# A Minibinder on a Winged Helix Protein: Reading the Interface Residue by Residue

The surface in question is a largely greasy patch on a winged helix DNA-binding protein from Solirubrobacter. One helix of this target contributes Ile3, Ile6, Leu7, Gly10, Arg11 and Ile14. Beside it lie Ala32 and Tyr35, then Leu54, Asn55, Val56 and Thr57, with Met64 close by. Two target arginines, Arg11 and Arg30, add positive charge to this mostly nonpolar ground, and Trp141 sits near the chain's end.

The binder is an 84-residue minibinder that meets this surface with three helices. Helix 2 does most of the work: Phe31 and Tyr32 press into the greasy patch, while Asp28 and Glu29 pair with Arg30 and Arg11. Helix 1 leans on Ile3 and Leu7, and helix 3 reaches Asn55, Val56 and Thr57.

Every structure here is modelled, and every effect is read from a model's score of the interface; nothing is measured. Each step compares a variant with the reference, the best design so far, which at first is the starting design. A variant replaces the reference only if it is predicted to be better.

Target sequence: MAIEAILRAGRAAIDELHRRLAERGHPDVRPAHGYAFQAIGADGTTASALGERLNVTKQAAGQMVDELTRLGYVTREPDPADGRRRLVQLTPRGVDCLRASADVFEEIVAEWRARGDDVDAAVAALTGLTDLYGGALRPIW

Starting binder sequence: GVEEIVNIFKDYMEKVLKESKDRAEFLDEMFYLMAMAKAIVEGSSDIFSEEEKKEALKKLKKLFKEYFEKFDELEEEEEEEENN

Modelled complex:
């Protein structure tokens, strides 16, 4: 019961996040992209390290980077420290999307708290998601 | 217990594997489950010791990786059937 309710609440929050992101100039961003932005971080990462941070196959990480490049959210640049490596880095659009995501999550949580309902478990779970989006640029795992 | 939460998420992973229409949907759903599993386990200090949290997260991480591999295998099988 509690786990199912938390999952439904989180789904509603993610759906609302993406609805609001579309209004803020990010209509093509999917939930998986938000997790990738966090894992790429401010300094960038390799596609291989991204896959490890997201706990996904190399194939899935590569496909995600290709899609984000096409959408203008990341670039692939030769690593100045090691020319054999390519660094995946957030573009200004990627940084803007990440910041907007954090802002929207905080708005959603504030709205939920203002309703005055007992949502402590759901808020705790969503606070963890908010930390992944808003406070720290780190991998999911 | 630890096995109960792991089995609950495994059931969700299985549903995602069967119901996802393409890789984009599969990734969206799986990353959501991964984020929620981590948040729920880490937030459940009243239920799980720190050792149990580590055990649950280790098992869940392994399962998530296995389901990504299963999805890749299904896509390869579909491509082979279409080409042959």
């Amino acid at each position: 019961m509690a786990i199912e309710a938390i999952l439904r609440a989180g789904r509603a929050a993610i759906d609302e996040l993406h609805r609001r992101l579309a209004e803020r100039g990010h209509p093509d961003v999917r939930p998986a992209h938000g997790y990738a932005f966090q894992a790429i971080g401010a300094d960038g990462t390799t596609a291989s390290a991204l896959g490890e941070r997201l706990n996904v196959t190399k194939q899935a990480a590569g496909q995600m980077v290709d899609e984000l490049t096409r959408l203008g959210y990341v670039t692939r640049e030769p690593d100045p420290a090691d020319g054999r490596r390519r660094l995946v880095q957030l573009t200004p659009r990627g940084v803007d999307c990440l910041r907007a995501s954090a802002d929207v999550f905080e708005e959603i949580v504030a709205e939920w708290r203002a309703r005055g309902d007992d949502v402590d478990a759901a808020v705790a779970a969503l606070t963890g998601l908010t930390d992944l989006y808003g406070g720290a640029l780190r991998p999911i795992w | 217990g630890v096995e109960e939460i792991v089995n609950i998420f495994k059931d969700y992973m299985e549903k995602v594997l069967k119901e996802s229409k393409d890789r984009a949907e599969f990734l969206d759903e799986m990353f959501y489950l991964m984020a929620m599993a981590k948040a729920i386990v880490e937030g459940s200090s009243d239920i799980f010791s720190e050792e149990e949290k580590k055990e649950a997260l280790k098992k869940l991480k392994k399962l998530f990786k296995e389901y990504f591999e299963k999805f890749d295998e299904l896509e390869e099988e579909e491509e082979e059937e279409e080409n042959n």

## Step 1: Tyr12Trp and Leu57Asn

Q: If we make Tyr12Trp on helix 1 together with Leu57Asn on helix 3, do we lose predicted affinity?

A: No, predicted affinity is kept, and the reference stays as it is. Tyr12 rests on the target's Leu7; Trp12 still does, and also reaches Arg8. Leu57 packs against the target's Trp141, whereas Asn57 has no lasting contact. The binder's Arg23 also loses its hydrogen bond to the target's Gln63. A likely reading is that a larger aromatic ring suits Leu7 as well as the old one, and that the contact at position 57 matters little.

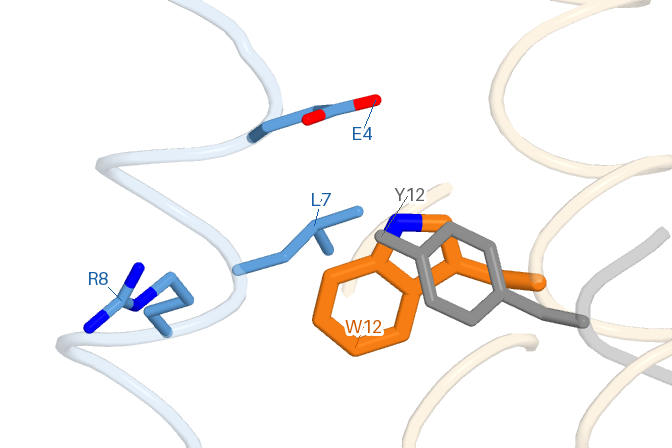
Tyr12Trp in close-up, old side chain gray, new one orange, with the target's Glu4, Leu7 and Arg8 in blue. Dashes in these pictures mark polar contacts in a single prediction; the text follows the consensus of the predictions, so the two can differ.

## Step 2: Phe31Ile and Leu57Phe

Q: Do Phe31Ile on helix 2 and Leu57Phe on helix 3 strengthen or weaken the predicted complex with the target?

A: They weaken it, by prediction, so the reference is unchanged. Phe31 fills a broad greasy area made by the target's Ala32, Tyr35, Leu54, Val56 and Met64. Ile31 keeps only Ala32 and Tyr35. Phe57 finds no steady partner, and the binder's Met34 lets go of the target's Trp141. The smaller side chain at 31 probably covers too little nonpolar surface, though the two mutations are not separated here.

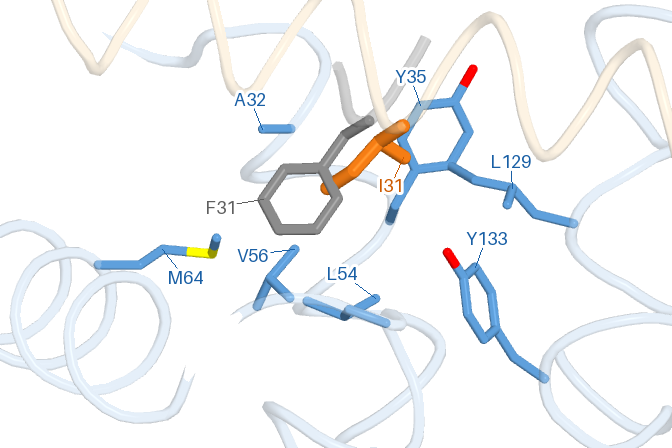
Phe31Ile beside the target's Ala32, Tyr35, Leu54, Val56, Met64, Leu129 and Tyr133.

## Step 3: Tyr32Asp and Met34Lys

Q: Is the variant with Tyr32Asp and Met34Lys, both on helix 2, a predicted improvement over the reference for binding the target?

A: No, it is a large step backward in the prediction, and the reference holds. Tyr32 packs on the target's Leu7, Gly10, Arg11 and Ile14 and hydrogen-bonds to the backbone of Leu7 and Arg11. Asp32 gives up most of this, touching Ile14 and Pro31 and bonding to Tyr35 instead. Lys34 still lies against the target's Trp141. A small charged side chain seems a poor match for the ground around Leu7, although Met34Lys may share the blame.

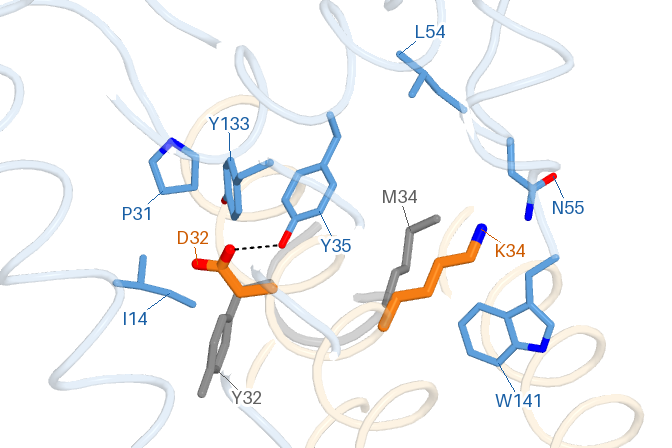
Tyr32Asp and Met34Lys near the target's Ile14, Pro31, Tyr35, Leu54, Asn55, Tyr133 and Trp141.

## Step 4: Tyr12Glu and Phe68Ile

Q: True or false: relative to the reference, Tyr12Glu on helix 1 with Phe68Ile on helix 3 would favor predicted binding to the target.

A: False; predicted binding would be about the same, and the reference stays. Glu12 keeps Tyr12's contact with the target's Leu7 and adds a salt bridge to Arg11. Phe68 packs on the target's Val56, while Ile68 only grazes Asn55. The new charge pair may make up for the weaker contact at 68, but the paired result cannot confirm that.

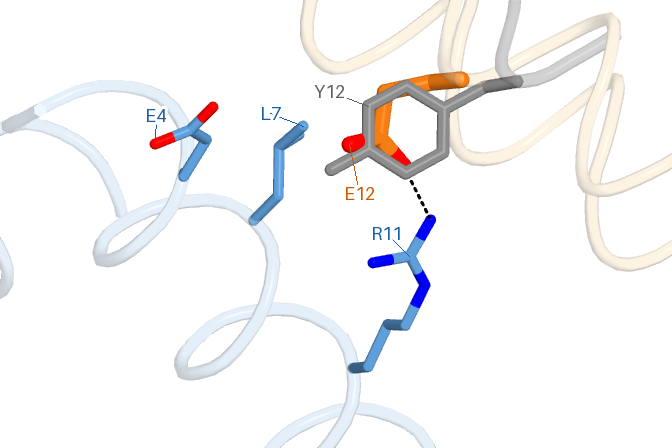
Tyr12Glu with the target's Glu4, Leu7 and Arg11.

## Step 5: Ile8Gln and Lys61Ile

Q: Say what Ile8Gln on helix 1 and Lys61Ile on helix 3 do to the predicted interaction with the target.

A: Nothing notable; the predicted interaction holds, and so does the reference. Ile8 packs on the target's Ile3, which Gln8 merely brushes. Lys61 packs on the target's Asn55 and bonds to it through its own backbone; Ile61 loses that bond and nearly all the contact. Meanwhile the binder's Phe9 and Tyr12 pick up Ile3, and Phe64 picks up Asn55. These neighbors probably compensate for what is lost.

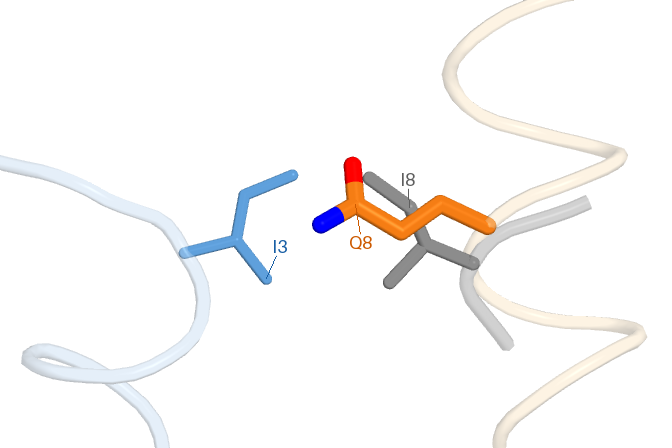
Ile8Gln against the target's Ile3.

## Step 6: Ile8Gln and Glu69Asp

Q: If we make Ile8Gln on helix 1 again, this time with Glu69Asp on helix 3, do we lose predicted affinity?

A: No, predicted affinity is again kept, and the reference does not change. Here Gln8 stays packed on the target's Ile3, as Ile8 does. Glu69 has only a faint contact with the target's Thr57, and Asp69 has none that lasts. Two hydrogen bonds also vanish: the binder's Arg23 to Gln63, and the backbone of Lys61 to Asn55. Position 8 probably lies where a polar side chain is tolerated, and Glu69 has little contact to lose.

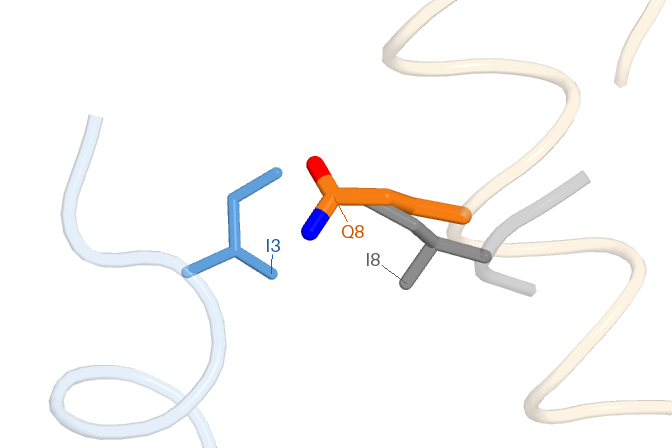
Ile8Gln, paired here with Glu69Asp, and the target's Ile3.

## Step 7: Leu27Gln and Tyr32Phe

Q: Do Leu27Gln and Tyr32Phe, both on helix 2, strengthen or weaken the predicted complex with the target?

A: They strengthen it, by prediction, and the variant becomes the new reference. Phe32 forfeits Tyr32's hydrogen bonds to the backbone of the target's Leu7 and Arg11, yet still packs on Leu7, Gly10 and Arg11. Leu27 lightly touches the target's Ala32, Ala60 and Met64; Gln27 does the same and also meets Arg30. On helix 3, the binder's Phe64 gains Asn55 and Val56, and Phe68 gains Ala60. A plain aromatic ring may suit this nonpolar spot better than one with a polar group, but credit cannot be divided between the two mutations.

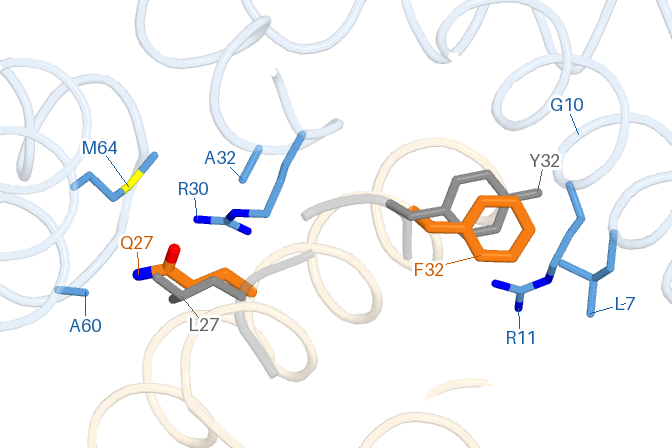
Tyr32Phe and Leu27Gln among the target's Leu7, Gly10, Arg11, Arg30, Ala32, Ala60 and Met64.

## Step 8: Asp28Ser and Lys61Arg

Q: Is the variant with Asp28Ser on helix 2 and Lys61Arg on helix 3 a predicted improvement over the reference for binding the target?

A: No, it is predicted to be a step backward, and the reference from step 7 remains. Asp28 forms a salt bridge with the target's Arg30, hydrogen-bonds to the backbone of Ala32, and packs on Arg30 and Pro31. Ser28 keeps a hydrogen bond to Arg30 and the contact with Pro31, but nothing more. Arg61 retains the backbone bond to Asn55 and shifts its packing to Trp141. Losing the negative charge opposite Arg30 is the likelier cause.

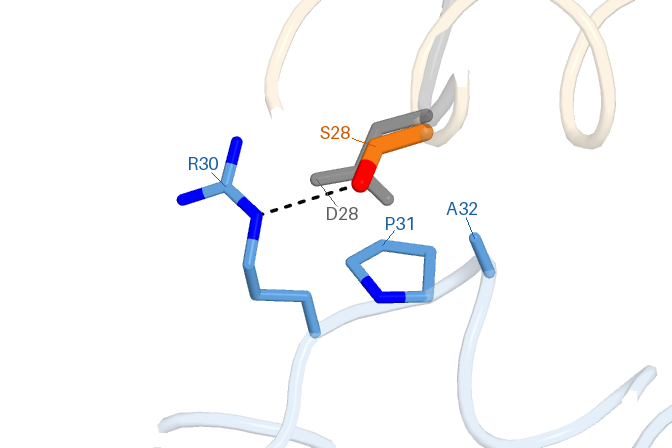
Asp28Ser facing the target's Arg30, Pro31 and Ala32.

## Step 9: Ala39Arg and Phe68Lys

Q: True or false: relative to the reference, Ala39Arg on helix 2 with Phe68Lys on helix 3 would favor predicted binding to the target.

A: False; it would disfavor binding, according to the prediction, and the reference is kept. Phe68 packs on the target's Val56 and Ala60. Lys68 keeps Val56, adds Asn55 and a hydrogen bond to that residue's backbone, but loses Ala60. Arg39 packs on the target's Ala124, where Ala39 has only slight contact. The binder's Arg23 also lets go of Gln63. A charged side chain probably pays a price beside Val56 that its new bond does not repay.

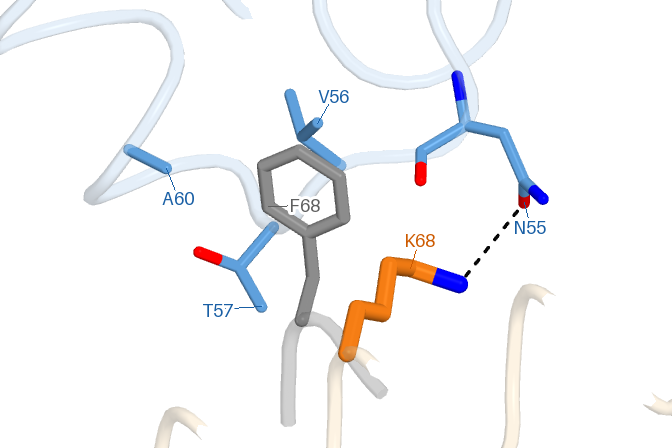
Phe68Lys near the target's Asn55, Val56, Thr57 and Ala60.

## Step 10: Gln27Tyr and Phe64Tyr

Q: Say what Gln27Tyr on helix 2 and Phe64Tyr on helix 3 do to the predicted interaction with the target.

A: They loosen it in the prediction, so the reference stands. This is surprising at first sight, because Tyr27 packs on the target's Ala60 and Met64 and bonds to Gln63, where Gln27 makes only light contacts. Tyr64 keeps Phe64's packing on Asn55 and Val56. Elsewhere on helix 3, Lys61 loses its backbone bond to Asn55, Lys65 its packing on Asn55, and Asp72 its packing on Thr57. The contacts do not clearly account for the result.

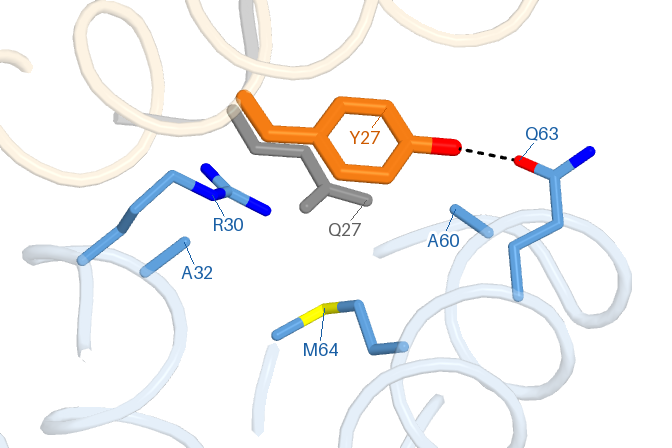
Gln27Tyr with the target's Arg30, Ala32, Ala60, Gln63 and Met64.

## Step 11: Phe31Tyr and Phe32Leu

Q: If we make Phe31Tyr and Phe32Leu, neighbors on helix 2, do we lose predicted affinity?

A: Yes, predicted affinity falls, and the reference is retained. Tyr31 holds on to the target's Ala32, Tyr35 and Leu54, reaches Ile140, and gains hydrogen bonds, including one to the backbone of Leu54; however, it loses Val56. Leu32 keeps only Arg11 of the three residues Phe32 covers, dropping Leu7 and Gly10. The shrunken contact at 32 probably hurts, since leucine lacks the broad aromatic ring, but the share due to Tyr31 is unknown.

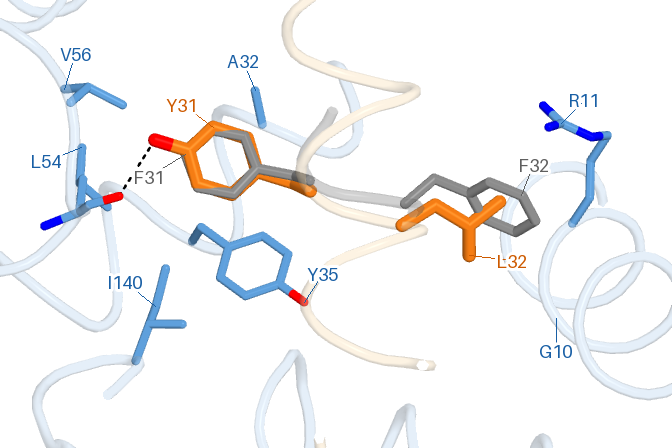
Phe31Tyr and Phe32Leu with the target's Gly10, Arg11, Ala32, Tyr35, Leu54, Val56 and Ile140.

## Step 12: Ala24Asn and Glu69Ile

Q: Do Ala24Asn on helix 2 and Glu69Ile on helix 3 strengthen or weaken the predicted complex with the target?

A: They strengthen it, as modelled, and this variant becomes the reference. Ala24 packs on the target's Arg30 and bonds to it through its backbone. Asn24 keeps both contacts and adds side-chain hydrogen bonds to Arg30 and Glu67. Glu69 packs on the target's Thr57, while Ile69 hardly meets it. The polar side chain at 24 gives two charged target residues a partner, which plausibly helps, though the effect of Ile69 is not isolated.

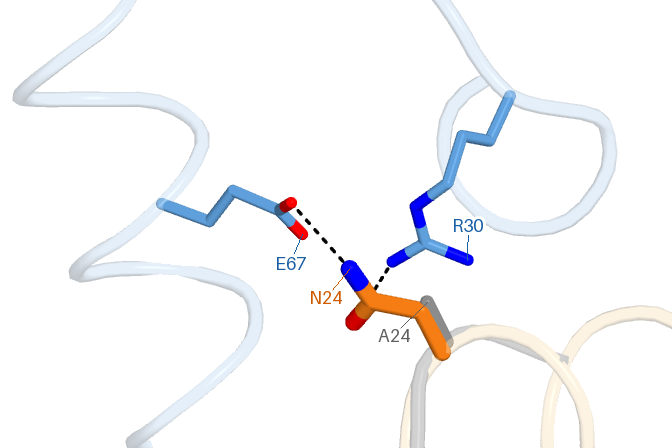
Ala24Asn with the target's Arg30 and Glu67.

## Step 13: Phe31Leu and Phe68Trp

Q: Is the variant with Phe31Leu on helix 2 and Phe68Trp on helix 3 a predicted improvement over the reference for binding the target?

A: No, the prediction puts it far behind, and the reference from step 12 stays. Phe31 now covers the target's Ala32, Tyr35, Leu54, Val56 and Tyr133; Leu31 retains just the first two. Trp68 keeps Phe68's hold on Val56 and Ala60 and adds Thr57. The binder's Asn24 loses its bond to Glu67, and Lys65 stops packing on Val56 and Thr57. The loss of nonpolar cover at 31 is a probable contributor, with Trp68 not cleared.

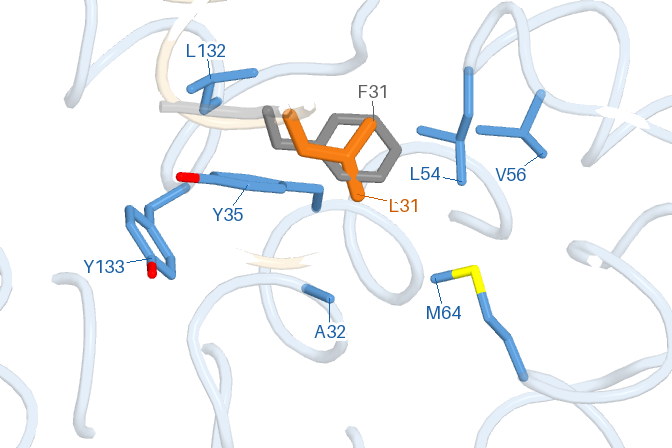
Phe31Leu among the target's Ala32, Tyr35, Leu54, Val56, Met64, Leu132 and Tyr133.

## Step 14: Met34Gln and Phe68Trp

Q: True or false: relative to the reference, Met34Gln on helix 2 with Phe68Trp on helix 3 would favor predicted binding to the target.

A: False; it would disfavor binding, the model suggests, and the reference is untouched. Trp68 packs on the target's Val56 and Ala60, just as Phe68 does. Met34 packs on the target's Leu132, while Gln34 turns to Trp141. The binder's Phe64 loses both Asn55 and Val56, and Asn24 again loses Glu67. The bulkier Trp68 may disturb its neighbors, but Met34Gln could equally be responsible.

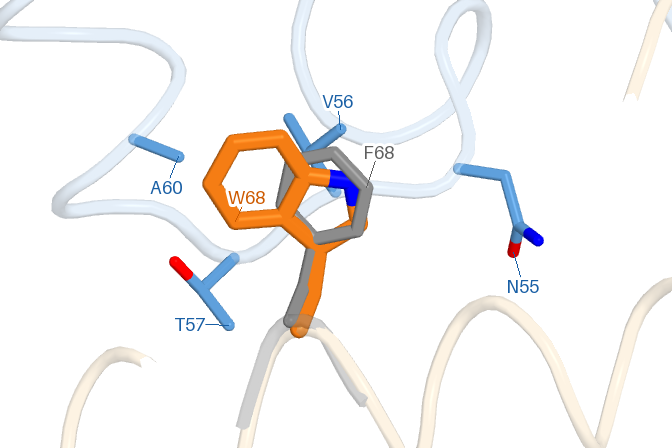
Phe68Trp with the target's Asn55, Val56, Thr57 and Ala60.

## Step 15: Arg23Asn and Phe31Leu

Q: Say what Arg23Asn and Phe31Leu, both on helix 2, do to the predicted interaction with the target.

A: They loosen it, by prediction, leaving the reference in place. Arg23 bonds to the target's Gln63 and packs on it; Asn23 keeps the bond but not the packing. Leu31 once more holds Ala32 and Tyr35 and gives up Leu54, Val56 and Tyr133. The binder's Gln27 gains a hydrogen bond to Arg30, evidently not enough to compensate. The reduced greasy contact at 31 is the larger visible loss.

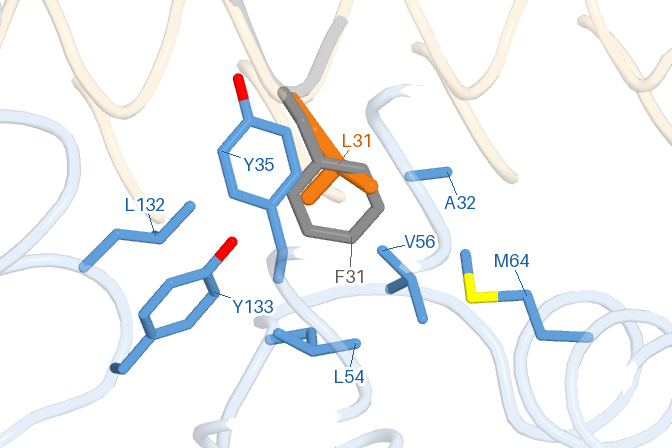
Phe31Leu, made with Arg23Asn, and the target's Ala32, Tyr35, Leu54, Val56, Met64, Leu132 and Tyr133.

## Step 16: Phe31Leu and Ala35Ser

Q: If we make Phe31Leu and Ala35Ser, both on helix 2, do we lose predicted affinity?

A: Yes, predicted affinity drops, and the reference is not replaced. Leu31 shows the same narrowed contact, limited to the target's Ala32 and Tyr35. Ala35 packs on the target's Leu129 and Leu132; Ser35 keeps Leu132 but exchanges Leu129 for Tyr35. Less nonpolar contact at 31 again fits the outcome, and a polar group at 35 may add to it.

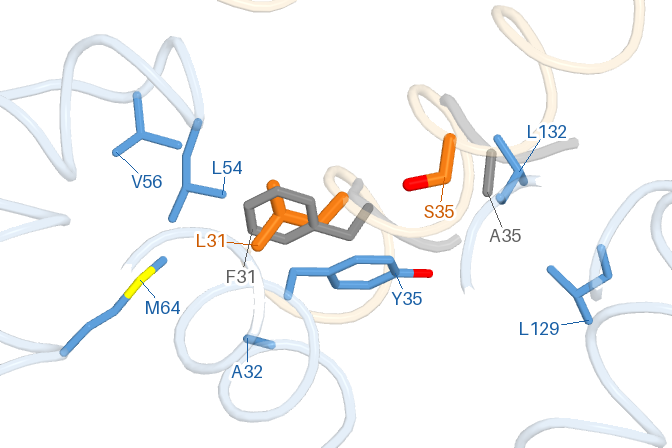
Phe31Leu and Ala35Ser with the target's Ala32, Tyr35, Leu54, Val56, Met64, Leu129 and Leu132.

## Step 17: Ile5Leu and Asn24Met

Q: Do Ile5Leu on helix 1 and Asn24Met on helix 2 strengthen or weaken the predicted complex with the target?

A: They weaken it, by prediction, and the reference stays. Asn24 bonds through its side chain to the target's Arg30 and Glu67. Met24 packs on both and keeps the backbone bond to Arg30, but its side chain makes no hydrogen bond. Ile5 and Leu5 alike just skim the target's Ile3. Replacing a polar side chain with a greasy one beside two charged residues is the likely fault.

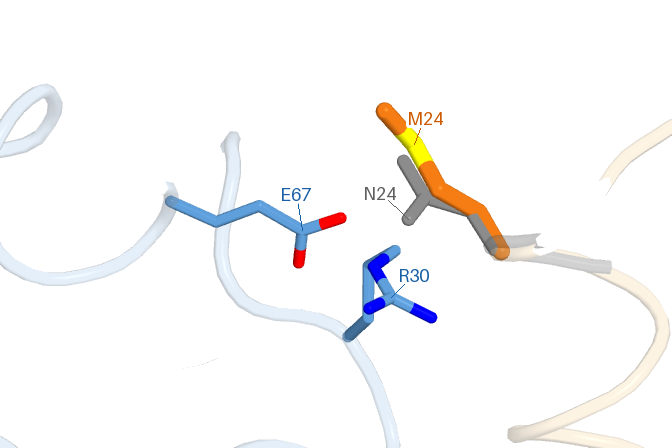
Asn24Met with the target's Arg30 and Glu67.

## The best design

The best design is the reference set at step 12. It differs from the start by Ala24Asn, Leu27Gln, Tyr32Phe and Glu69Ile, and is predicted to be far better, with a confidently modelled interface.

Final binder sequence: GVEEIVNIFKDYMEKVLKESKDRNEFQDEMFFLMAMAKAIVEGSSDIFSEEEKKEALKKLKKLFKEYFIKFDELEEEEEEEENN

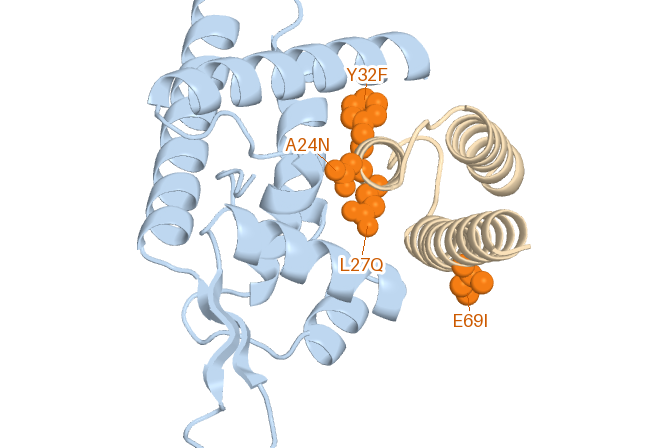
The whole final complex, target pale blue and binder pale orange, with the side chains that differ from the start as orange spheres.

## What this target wants from a binder

The predictions favor a binder whose second helix carries the interface. At position 31 they favor phenylalanine, which spans the target's Ala32, Tyr35, Leu54, Val56 and Tyr133; isoleucine, leucine and tyrosine all appear only in weaker variants, though always alongside another mutation. At 32, facing Leu7, Gly10 and Arg11, a nonpolar aromatic ring looks best, while aspartate and leucine accompany losses.

Around that greasy center, polar partners seem to matter. Asparagine at 24 suits the target's Arg30 and Glu67, and aspartate at 28 suits Arg30. Glutamine at 27 belongs to the best design, but its own share is unproven.

On helix 3, phenylalanine at 68 is the safer choice against Val56 and Ala60. Lysine and tryptophan there come with predicted losses, while isoleucine, tried with Tyr12Glu in the starting design, costs nothing visible. Helix 1 is more forgiving: position 8 accepts glutamine, and position 12 accepts tryptophan or glutamate, without a notable predicted change.

What to avoid, then, is shrinking the side chain at 31, placing a charge at 32, or removing the polar groups that face Arg30. More contacts alone are no guarantee, as tyrosine at 27 shows. Because the mutations come in pairs, these lessons are best treated as well-supported guesses to be tested one position at a time.